The target is a nitroreductase family deazaflavin-dependent oxidoreductase from Gammaproteobacteria.

Target sequence: MQFMDGHLQRYLDSDGEDGHMLDGKPCLLMTTRGRTTGEPRQVVMFYGYHYGAYVAIASMGGSDVHPGWYKNLLVNPEAQIQVKGDRMCVRARTAEGEEREILWREMAAMYPSYDDYQAVTERVIPVVILEVMSVTS

Starting binder sequence: QRKKSFKERLDELYEQGKNEADKSKKAEILKNAVQLLREIYSEDVQFFIAEDAAERIGLPGSAAAEEALKEL

Modelled complex:
């Protein structure tokens, strides 16, 4: 049926009903502002949910460098996300201390590879909390 | 001549891959498609997206995805 459509196209065409789960894990689409260009930049990632906020891991697969979307958020912490049919404006902050540790364990319970990624880098992989500022759909 | 959008470039690769009969050439097309997909998929998601792309063009998903990402 959708043999020719990639994951992103299926997600957009179905208003998130198809493609929300990838390998049993939920995905969101984030739009940040490019820190140099000011242009919108889209990225799809796994997410968690914690008391009304969304959670993402800036893992970059265990690389020693931050992903571009996190660097963008450091300059402009306001972003848009889409979760299924819900479109929201969010403000990002980086979890620290005990909050980070709790959220890390929740995310690693979902995707255990996060522990492997942290094990191969000295970079403290950021846990990003996306606080909902408004619902736009 | 207009620049092709991300979607147009990806769709062309999927069409090329689906229409290609040679598995070795399909694998090269897959690598090119995965390289584009990495522009919008976080590293965490990339293996699973590469599997999806591989299946789209008629390759065994997991093995082809591993090979494409290893080469990138």
């Amino acid at each position: 049926m959708q043999f020719m459509d990639g994951h992103l196209q299926r997600y957009l065409d179905s208003d998130g009903e198809d493609g929300h789960m990838l390998d049993g894990k939920p995905c969101l689409l984030m739009t940040t502002r490019g820190r140099t260009t000011g242009e919108p930049r889209q990225v799809v990632m796994f997410y968690g949910y914690h008391y009304g906020a969304y959670v993402a891991i800036a893992s970059m697969g265990g690389s020693d460098v931050h992903p571009g979307w996190y660097k963008n958020l450091l300059v402009n912490p306001e972003a848009q996300i889409q979760v299924k049919g819900d479109r929201m404006c969010v403000r990002a902050r980086t979890a620290e201390g005990e909050e980070r540790e709790i959220l890390w364990r929740e995310m690693a319970a979902m995707y255990p590879s996060y522990d492997d990624y942290q094990a191969v880098t000295e970079r403290v992989i950021p846990v990003v909390i996306l606080e909902v500022m408004s619902v736009t759909s | 001549q207009r620049k092709k959008s991300f979607k147009e470039r990806l769709d062309e690769l999927y069409e090329q891959g689906k229409n290609e009969a040679d598995k070795s050439k399909k694998a090269e097309i897959l690598k090119n498609a995965v390289q584009l997909l990495r522009e919008i998929y976080s590293e965490d998601v990339q293996f699973f997206i590469a599997e999806d792309a591989a299946e789209r063009i008629g390759l065994p998903g997991s093995a082809a995805a591993e090979e494409a990402l290893k080469e990138l």

All structures and binding effects here are predicted by computer rather than measured.

Mutant 1 makes E43->K, V45->F and I49->M in the starting binder, which is the current lead. In the binder's third helix, E43 lies against target M60 and G61, V45 against target M45 and F46, and I49 against target H7. Is this mutant predicted to retain less affinity than the current lead?

Result: Yes, far less. No reliable complex emerges. Larger side chains may crowd the interface, but the mutations cannot be judged separately.

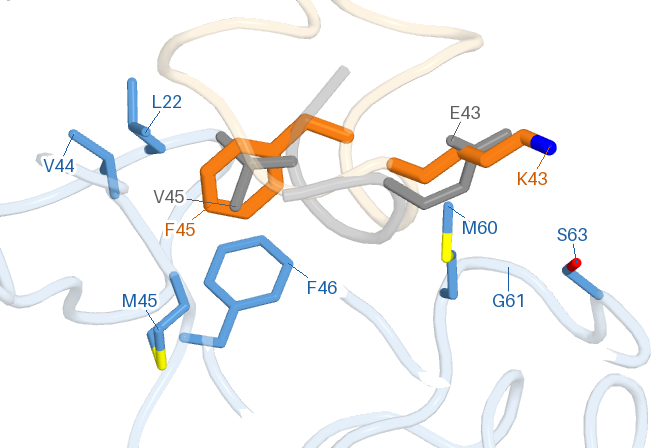
V45->F and E43->K near target M45, F46, M60 and G61, with old side chains gray, new ones orange and target residues blue. These views use one predicted model apiece and draw its polar contacts as dashes; the text follows the consensus of the predictions, so the two can differ.

Mutant 2 pairs K7->T with R56->H. Binder K7, in the first helix, touches target Q9. Binder R56, in the third, lies along target F3 through G6, hydrogen bonding to the backbone of F3 and D5. How would these mutations change the predicted interaction?

Result: They would greatly weaken it, leaving the binder's placement uncertain. Both replacements are shorter and may fall short of their partners.

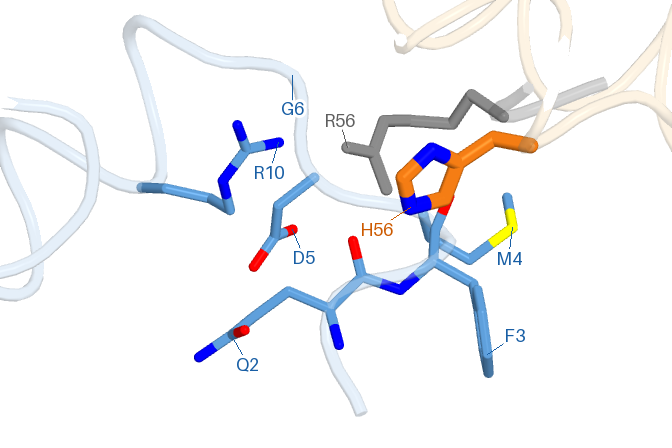
R56->H, overlaid on the lead's pose, beside target F3 through G6 and R10.

Mutant 3 carries D44->E and R56->F. Binder D44, early in the third helix, hydrogen bonds to target S59 and Y114 and touches F46, while binder R56 bonds to the target backbone. True or false: predicted binding changes very little.

Result: False; it deteriorates sharply, with no dependable pose. Glutamate may overshoot aspartate's partners, and a phenylalanine side chain cannot replace arginine's hydrogen bonds.

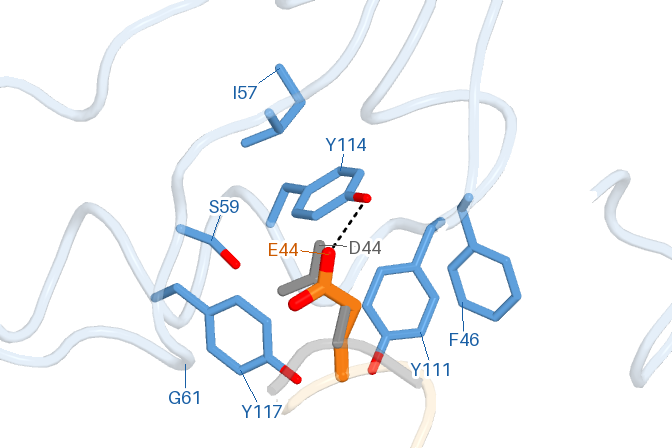
D44->E among target F46, S59, Y114 and Y117.

Mutant 4 is E43->L alone, at the binder position facing target M60 and G61. Is it expected to retain less affinity than the current lead?

Result: Yes, it retains less. Leucine touches only target M60. Neighboring binder D44 gains a hydrogen bond to the backbone of target G61 but loses target F46 and Y114, so leucine may disturb how this end of the helix sits.

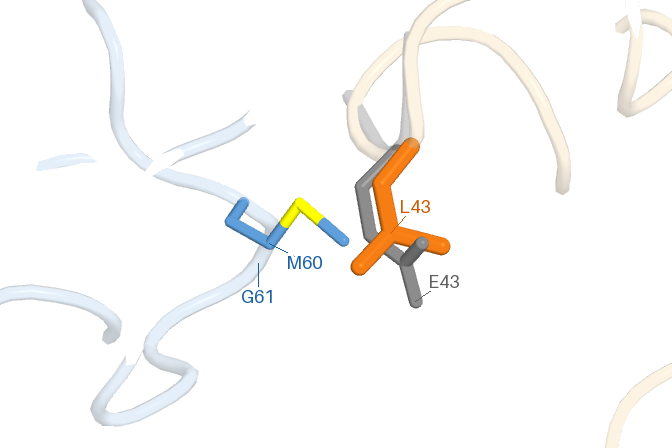
E43->L beside target M60 and G61.

Mutant 5 combines Y14->H, E43->K and F48->K. Binder Y14, in the first helix, grazes target G6, and E43 meets target M60 and G61. Binder F48, in the third helix, nestles among target L22, D23, K25, F46 and Y111. How would the modelled interaction change?

Result: It would weaken greatly, and the binder finds no convincing position. Lysine at 48 is a plausible cause, putting charge into a largely nonpolar pocket beside target K25, though it is not tested alone.

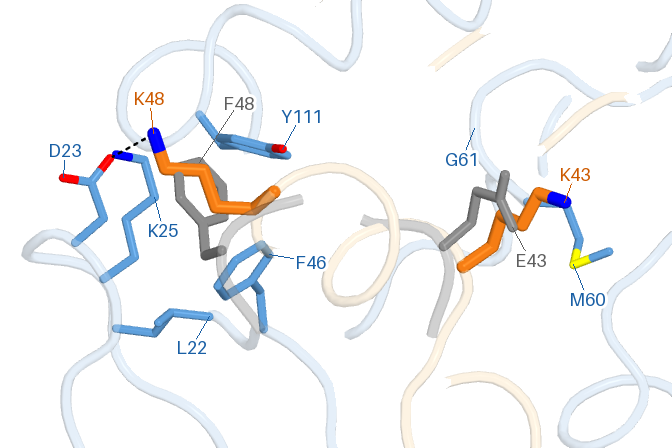
F48->K and E43->K near target L22, K25, F46, M60 and Y111.

Mutant 6 has K18->V, F48->I and I49->V. Binder K18, in the first helix, touches target M4, F48 fills the pocket by target F46 and Y111, and I49 meets target H7. True or false: computed binding barely changes.

Result: False; it deteriorates. Binder V18 has no lasting target contact, and V49 only brushes target L22. Binder I48 keeps target L22, D23 and F46 but misses K25 and Y111. The smaller side chains probably leave the interface underfilled.

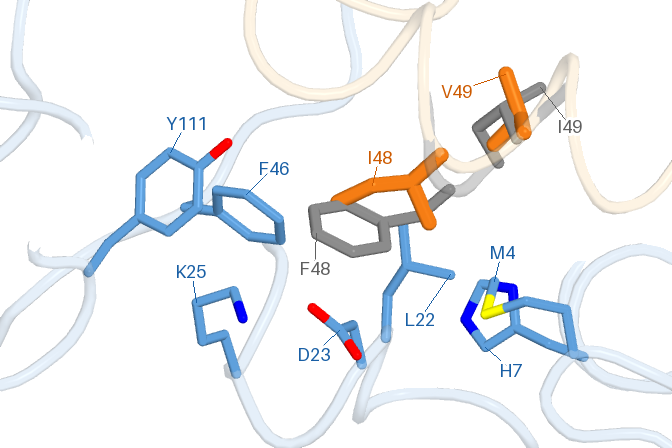
F48->I and I49->V near target H7, L22, F46 and Y111.

Mutant 7 is A53->F, at a third-helix position with no lasting target contact. Is it predicted to retain less affinity than the current lead?

Result: Yes, it retains less, and its pose is uncertain. Target contacts do not explain this; the ring may disrupt the binder's own packing.

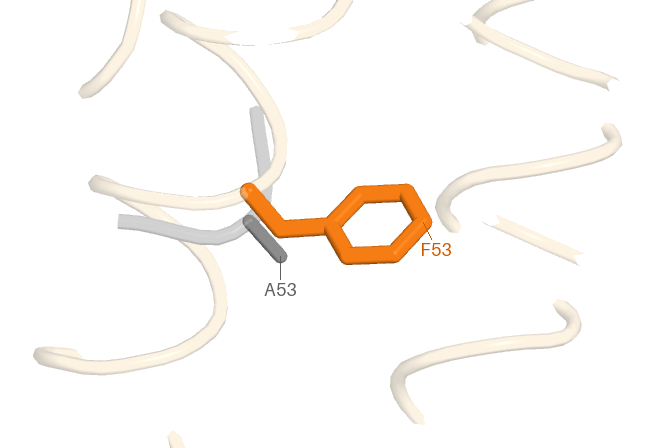
A53->F, overlaid on the lead's pose, with no target residue close enough to draw.

Mutant 8 is D44->F, replacing the binder aspartate that hydrogen bonds to target S59 and Y114. How would this change the predicted interaction?

Result: It would weaken it severely, with no trustworthy complex. Despite its aromatic neighbors, this site seems to need a small hydrogen bond acceptor.

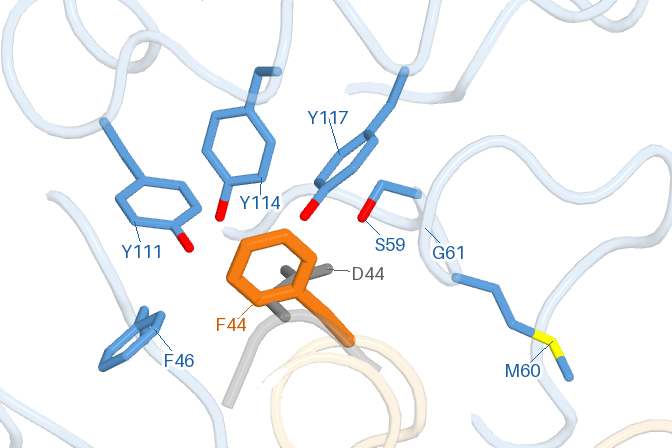
D44->F among target F46, S59, Y111, Y114 and Y117.

Mutant 9 makes I40->L, E43->A and I49->L. Binder I40, ending the second helix, rests on target L8 and shares a backbone hydrogen bond with target V44. Binder E43 meets target M60 and G61, and I49 meets target H7. True or false: expected binding stays much the same.

Result: False; it falls steeply, and the pose is unresolved. Leucine keeps isoleucine's greasiness but branches differently, so shape may matter, though E43->A could also contribute.

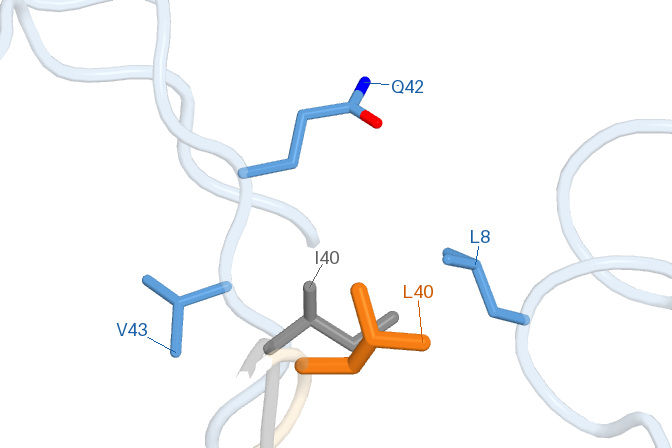
I40->L beside target L8, Q42 and V43.

Mutant 10 is F48->I by itself, in the pocket lined by target L22, D23, K25, F46 and Y111. Is it predicted to retain less affinity than the current lead?

Result: Yes, far less, with no reliable pose. A flat ring apparently suits this pocket better than a branched chain. The contacts do not explain why the same mutation costs less in mutant 6.

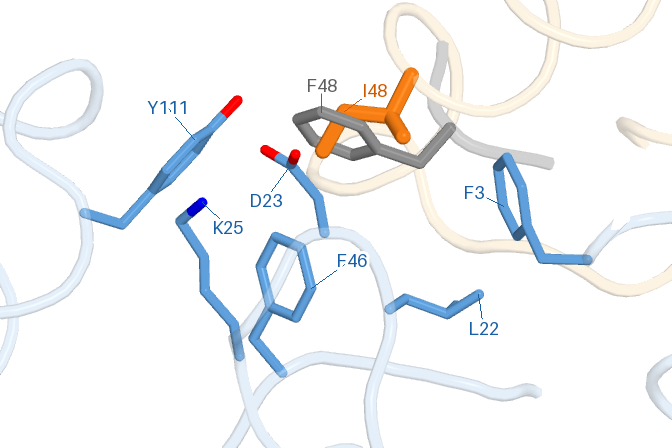
F48->I among target L22, D23, K25, F46 and Y111.

Mutant 11 combines Y41->E, F48->V and I49->E. Binder Y41, in the loop before the third helix, lies against target H7, L8 and V44, hydrogen bonding to H7 and the L8 backbone. Binder F48 occupies its pocket, and I49 touches target H7. How would the computed interaction change?

Result: It would weaken greatly, leaving no credible complex. Removing both rings and placing charges on nonpolar surface probably strips away much of the packing.

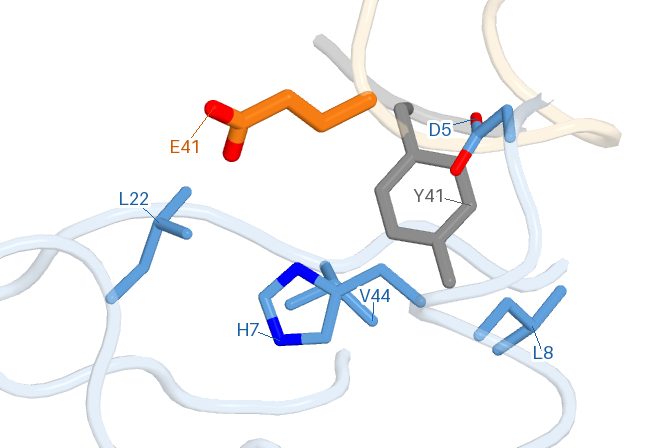
Y41->E near target H7, L8 and V44.

Mutant 12 carries Q16->T, V45->E and F48->K. Binder Q16, in the first helix, has no persistent target contact, while V45 covers target M45 and F46, and F48 also meets target F46. True or false: predicted binding changes very little.

Result: False; it deteriorates badly, and the binder cannot be placed with confidence. Burying charges around target F46 is the likely cost.

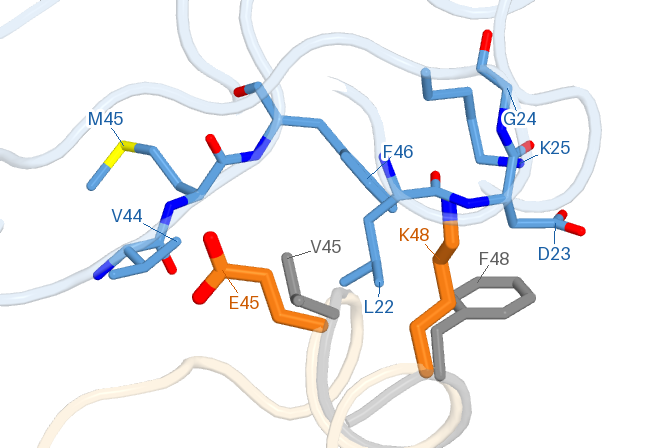
F48->K and V45->E, overlaid on the lead's pose, near target L22, K25, M45 and F46.

Mutant 13 pairs E39->L with R56->E. Binder E39, in the second helix, skims target Q42. Binder R56 bonds to the backbone of target F3 and D5 but sits near the like charge of target R10. Is the mutant expected to retain less affinity than the current lead?

Result: Yes, far less, with no settled pose. Glutamate might attract target R10, but it cannot donate hydrogen bonds to backbone carbonyls and may repel target D5. The share due to E39->L is unknown.

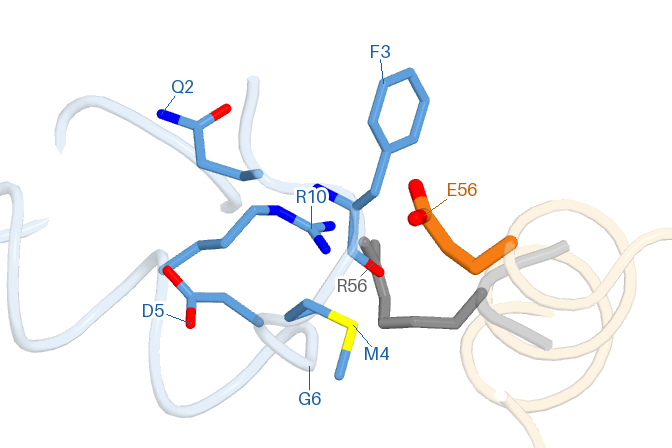
R56->E, overlaid on the lead's pose, beside target F3, D5 and R10.

Mutant 14 makes F48->Y, I49->V and R56->Q. Binder F48 sits in the pocket by target F46 and Y111, I49 touches target H7, and R56 runs along target F3 through G6. How would the predicted interaction change?

Result: It would strengthen, and this mutant becomes the current lead. Binder Y48 contacts target D23, K25, F46 and Y111, V49 lightly touches target H7, and Q56 lies against target D5 and G6. Tyrosine preserves the ring, and neutral glutamine may relieve repulsion from target R10, but no mutation earns the credit alone.

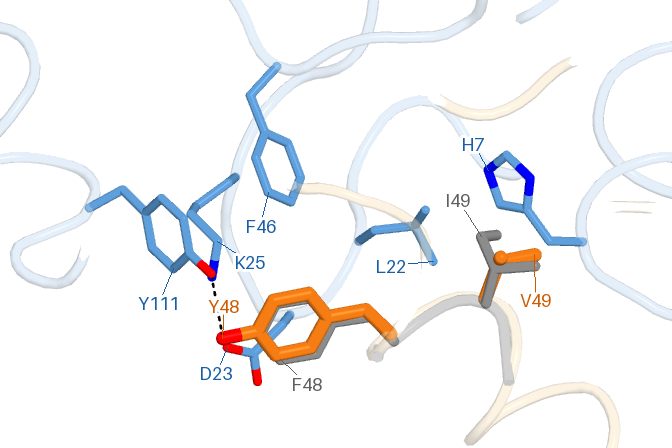
F48->Y and I49->V near target H7, D23, K25, F46 and Y111.

Mutant 15 applies V49->S to the new lead, whose valine only grazes target H7. True or false: modelled binding is almost unchanged.

Result: False; it deteriorates sharply, with no dependable pose. So light a contact hardly explains the loss. Valine may also support the binder's own packing in a way that small, polar serine cannot.

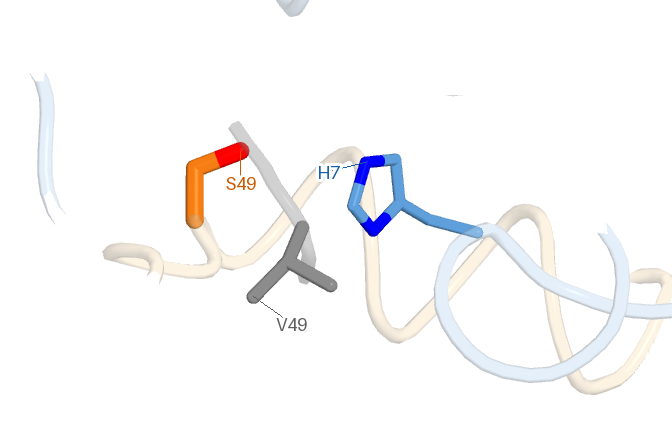
V49->S, overlaid on the lead's pose, beside target H7.

Mutant 16 pairs F6->L with E43->P. In the current lead, F6 of the first helix touches target L8, and E43 touches target M60. Is the mutant predicted to retain less affinity?

Result: No, it holds more and becomes the current lead. Both replacements keep those partners. Binder K18 gains a hydrogen bond to the target M4 backbone, I40 reaches target Q42, and V49 sits more firmly on target H7, while binder D44 loses its bond to target Y114. Proline may steady the start of the third helix, though F6->L could also contribute.

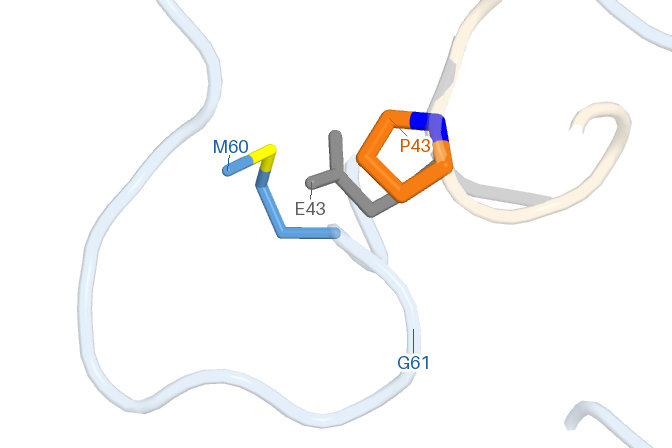
E43->P beside target M60 and G61.

Mutant 17 is K7->R. In the current lead, K7 touches target Q9 and forms a salt bridge with target D13. How would this change the computed interaction?

Result: It would strengthen it, making this mutant the current lead. Arginine keeps both partners. Binder D52 settles against target H7, binder E51 is no longer near the like-charged target D23, and binder L6 and L10 leave target L8. Arginine's broad charged group may pair better with the aspartate.

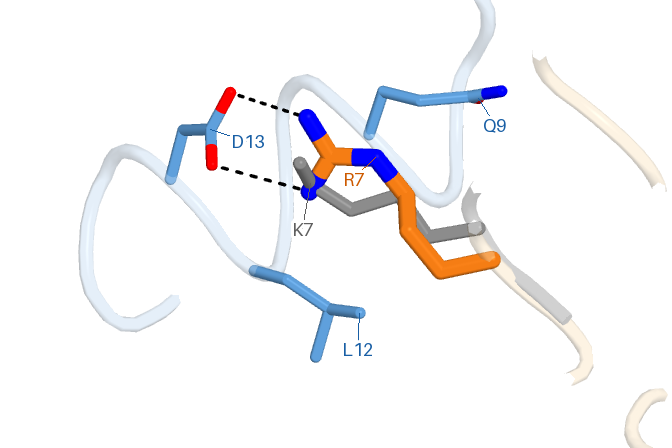
K7->R near target Q9, L12 and D13.

Mutant 18 carries R7->Q and K18->D. Binder R7 touches target Q9 and pairs with D13, while binder K18 now just brushes target M4. True or false: predicted binding changes very little.

Result: False; it drops greatly, leaving the pose in doubt. Glutamine cannot form the salt bridge, although the charge reversal at 18 may matter too.

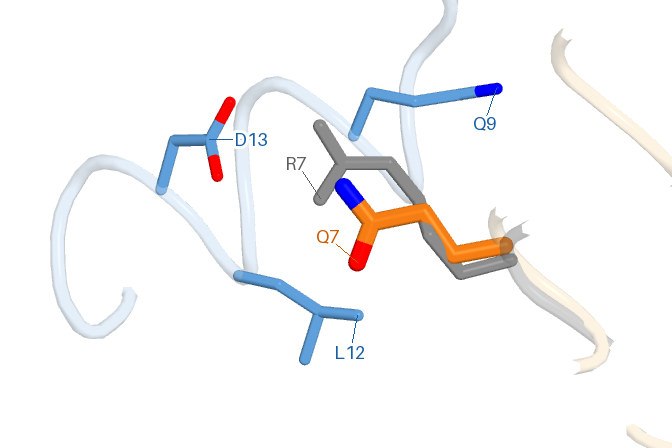
R7->Q, overlaid on the lead's pose, near target Q9, L12 and D13.

Mutant 19 combines E39->D, V49->S and D52->P. Binder E39 skims target Q42, and V49 rests on target H7. Binder D52, midway along the third helix, hydrogen bonds to the target H7 backbone and forms a salt bridge with target R10. Is the mutant expected to retain less affinity than the current lead?

Result: Yes, far less, with no convincing complex. V49->S is already damaging alone, and proline removes the charged partner for target R10 and probably kinks the helix.

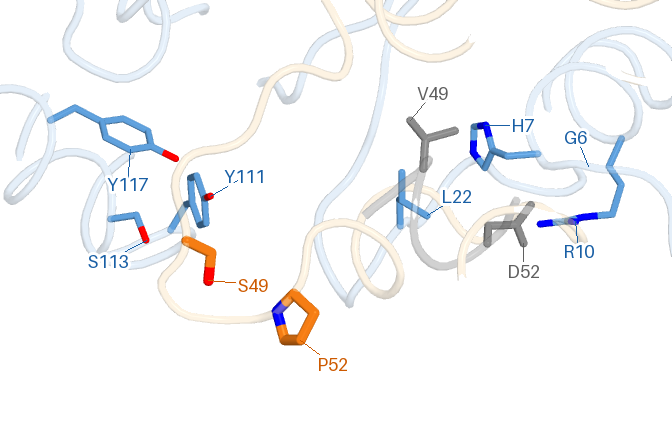
D52->P and V49->S, overlaid on the lead's pose, near target G6, H7 and R10.

The best design is mutant 17, carrying F6->L, K7->R, E43->P, F48->Y, I49->V and R56->Q. It is predicted to bind far better than the starting binder, with a confidently modelled interface.

Final binder sequence: QRKKSLRERLDELYEQGKNEADKSKKAEILKNAVQLLREIYSPDVQFYVAEDAAEQIGLPGSAAAEEALKEL

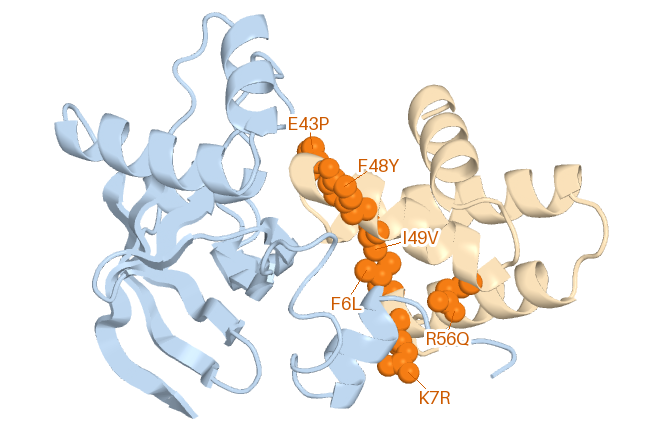
The final complex, with the target pale blue, the binder pale orange and side chains that differ from the start as orange spheres.

The predictions favor a nonpolar center: an aromatic ring at binder position 48 in the pocket by target L22, F46 and Y111, valine at 45 over target M45 and F46, and a compact hydrophobic residue at 49 by target H7. Binder I40 and Y41 cover target L8, while the backbones of I40 and S42 hydrogen bond to target V44. Proline suits binder position 43, against target M60.

Around that center, they favor matched polar groups: arginine at binder position 7 for target D13, aspartate at 44 for target S59 and the G61 backbone, aspartate at 52 for target R10, and glutamine at 56 for the backbone of target M4 and D5.

The clearest things to avoid, each predicted to weaken binding alone, are leucine at binder position 43, phenylalanine at 44 or 53, isoleucine at 48 and serine at 49. Charges in the nonpolar center and proline in mid-helix also look unfavorable, though they appear only alongside other mutations.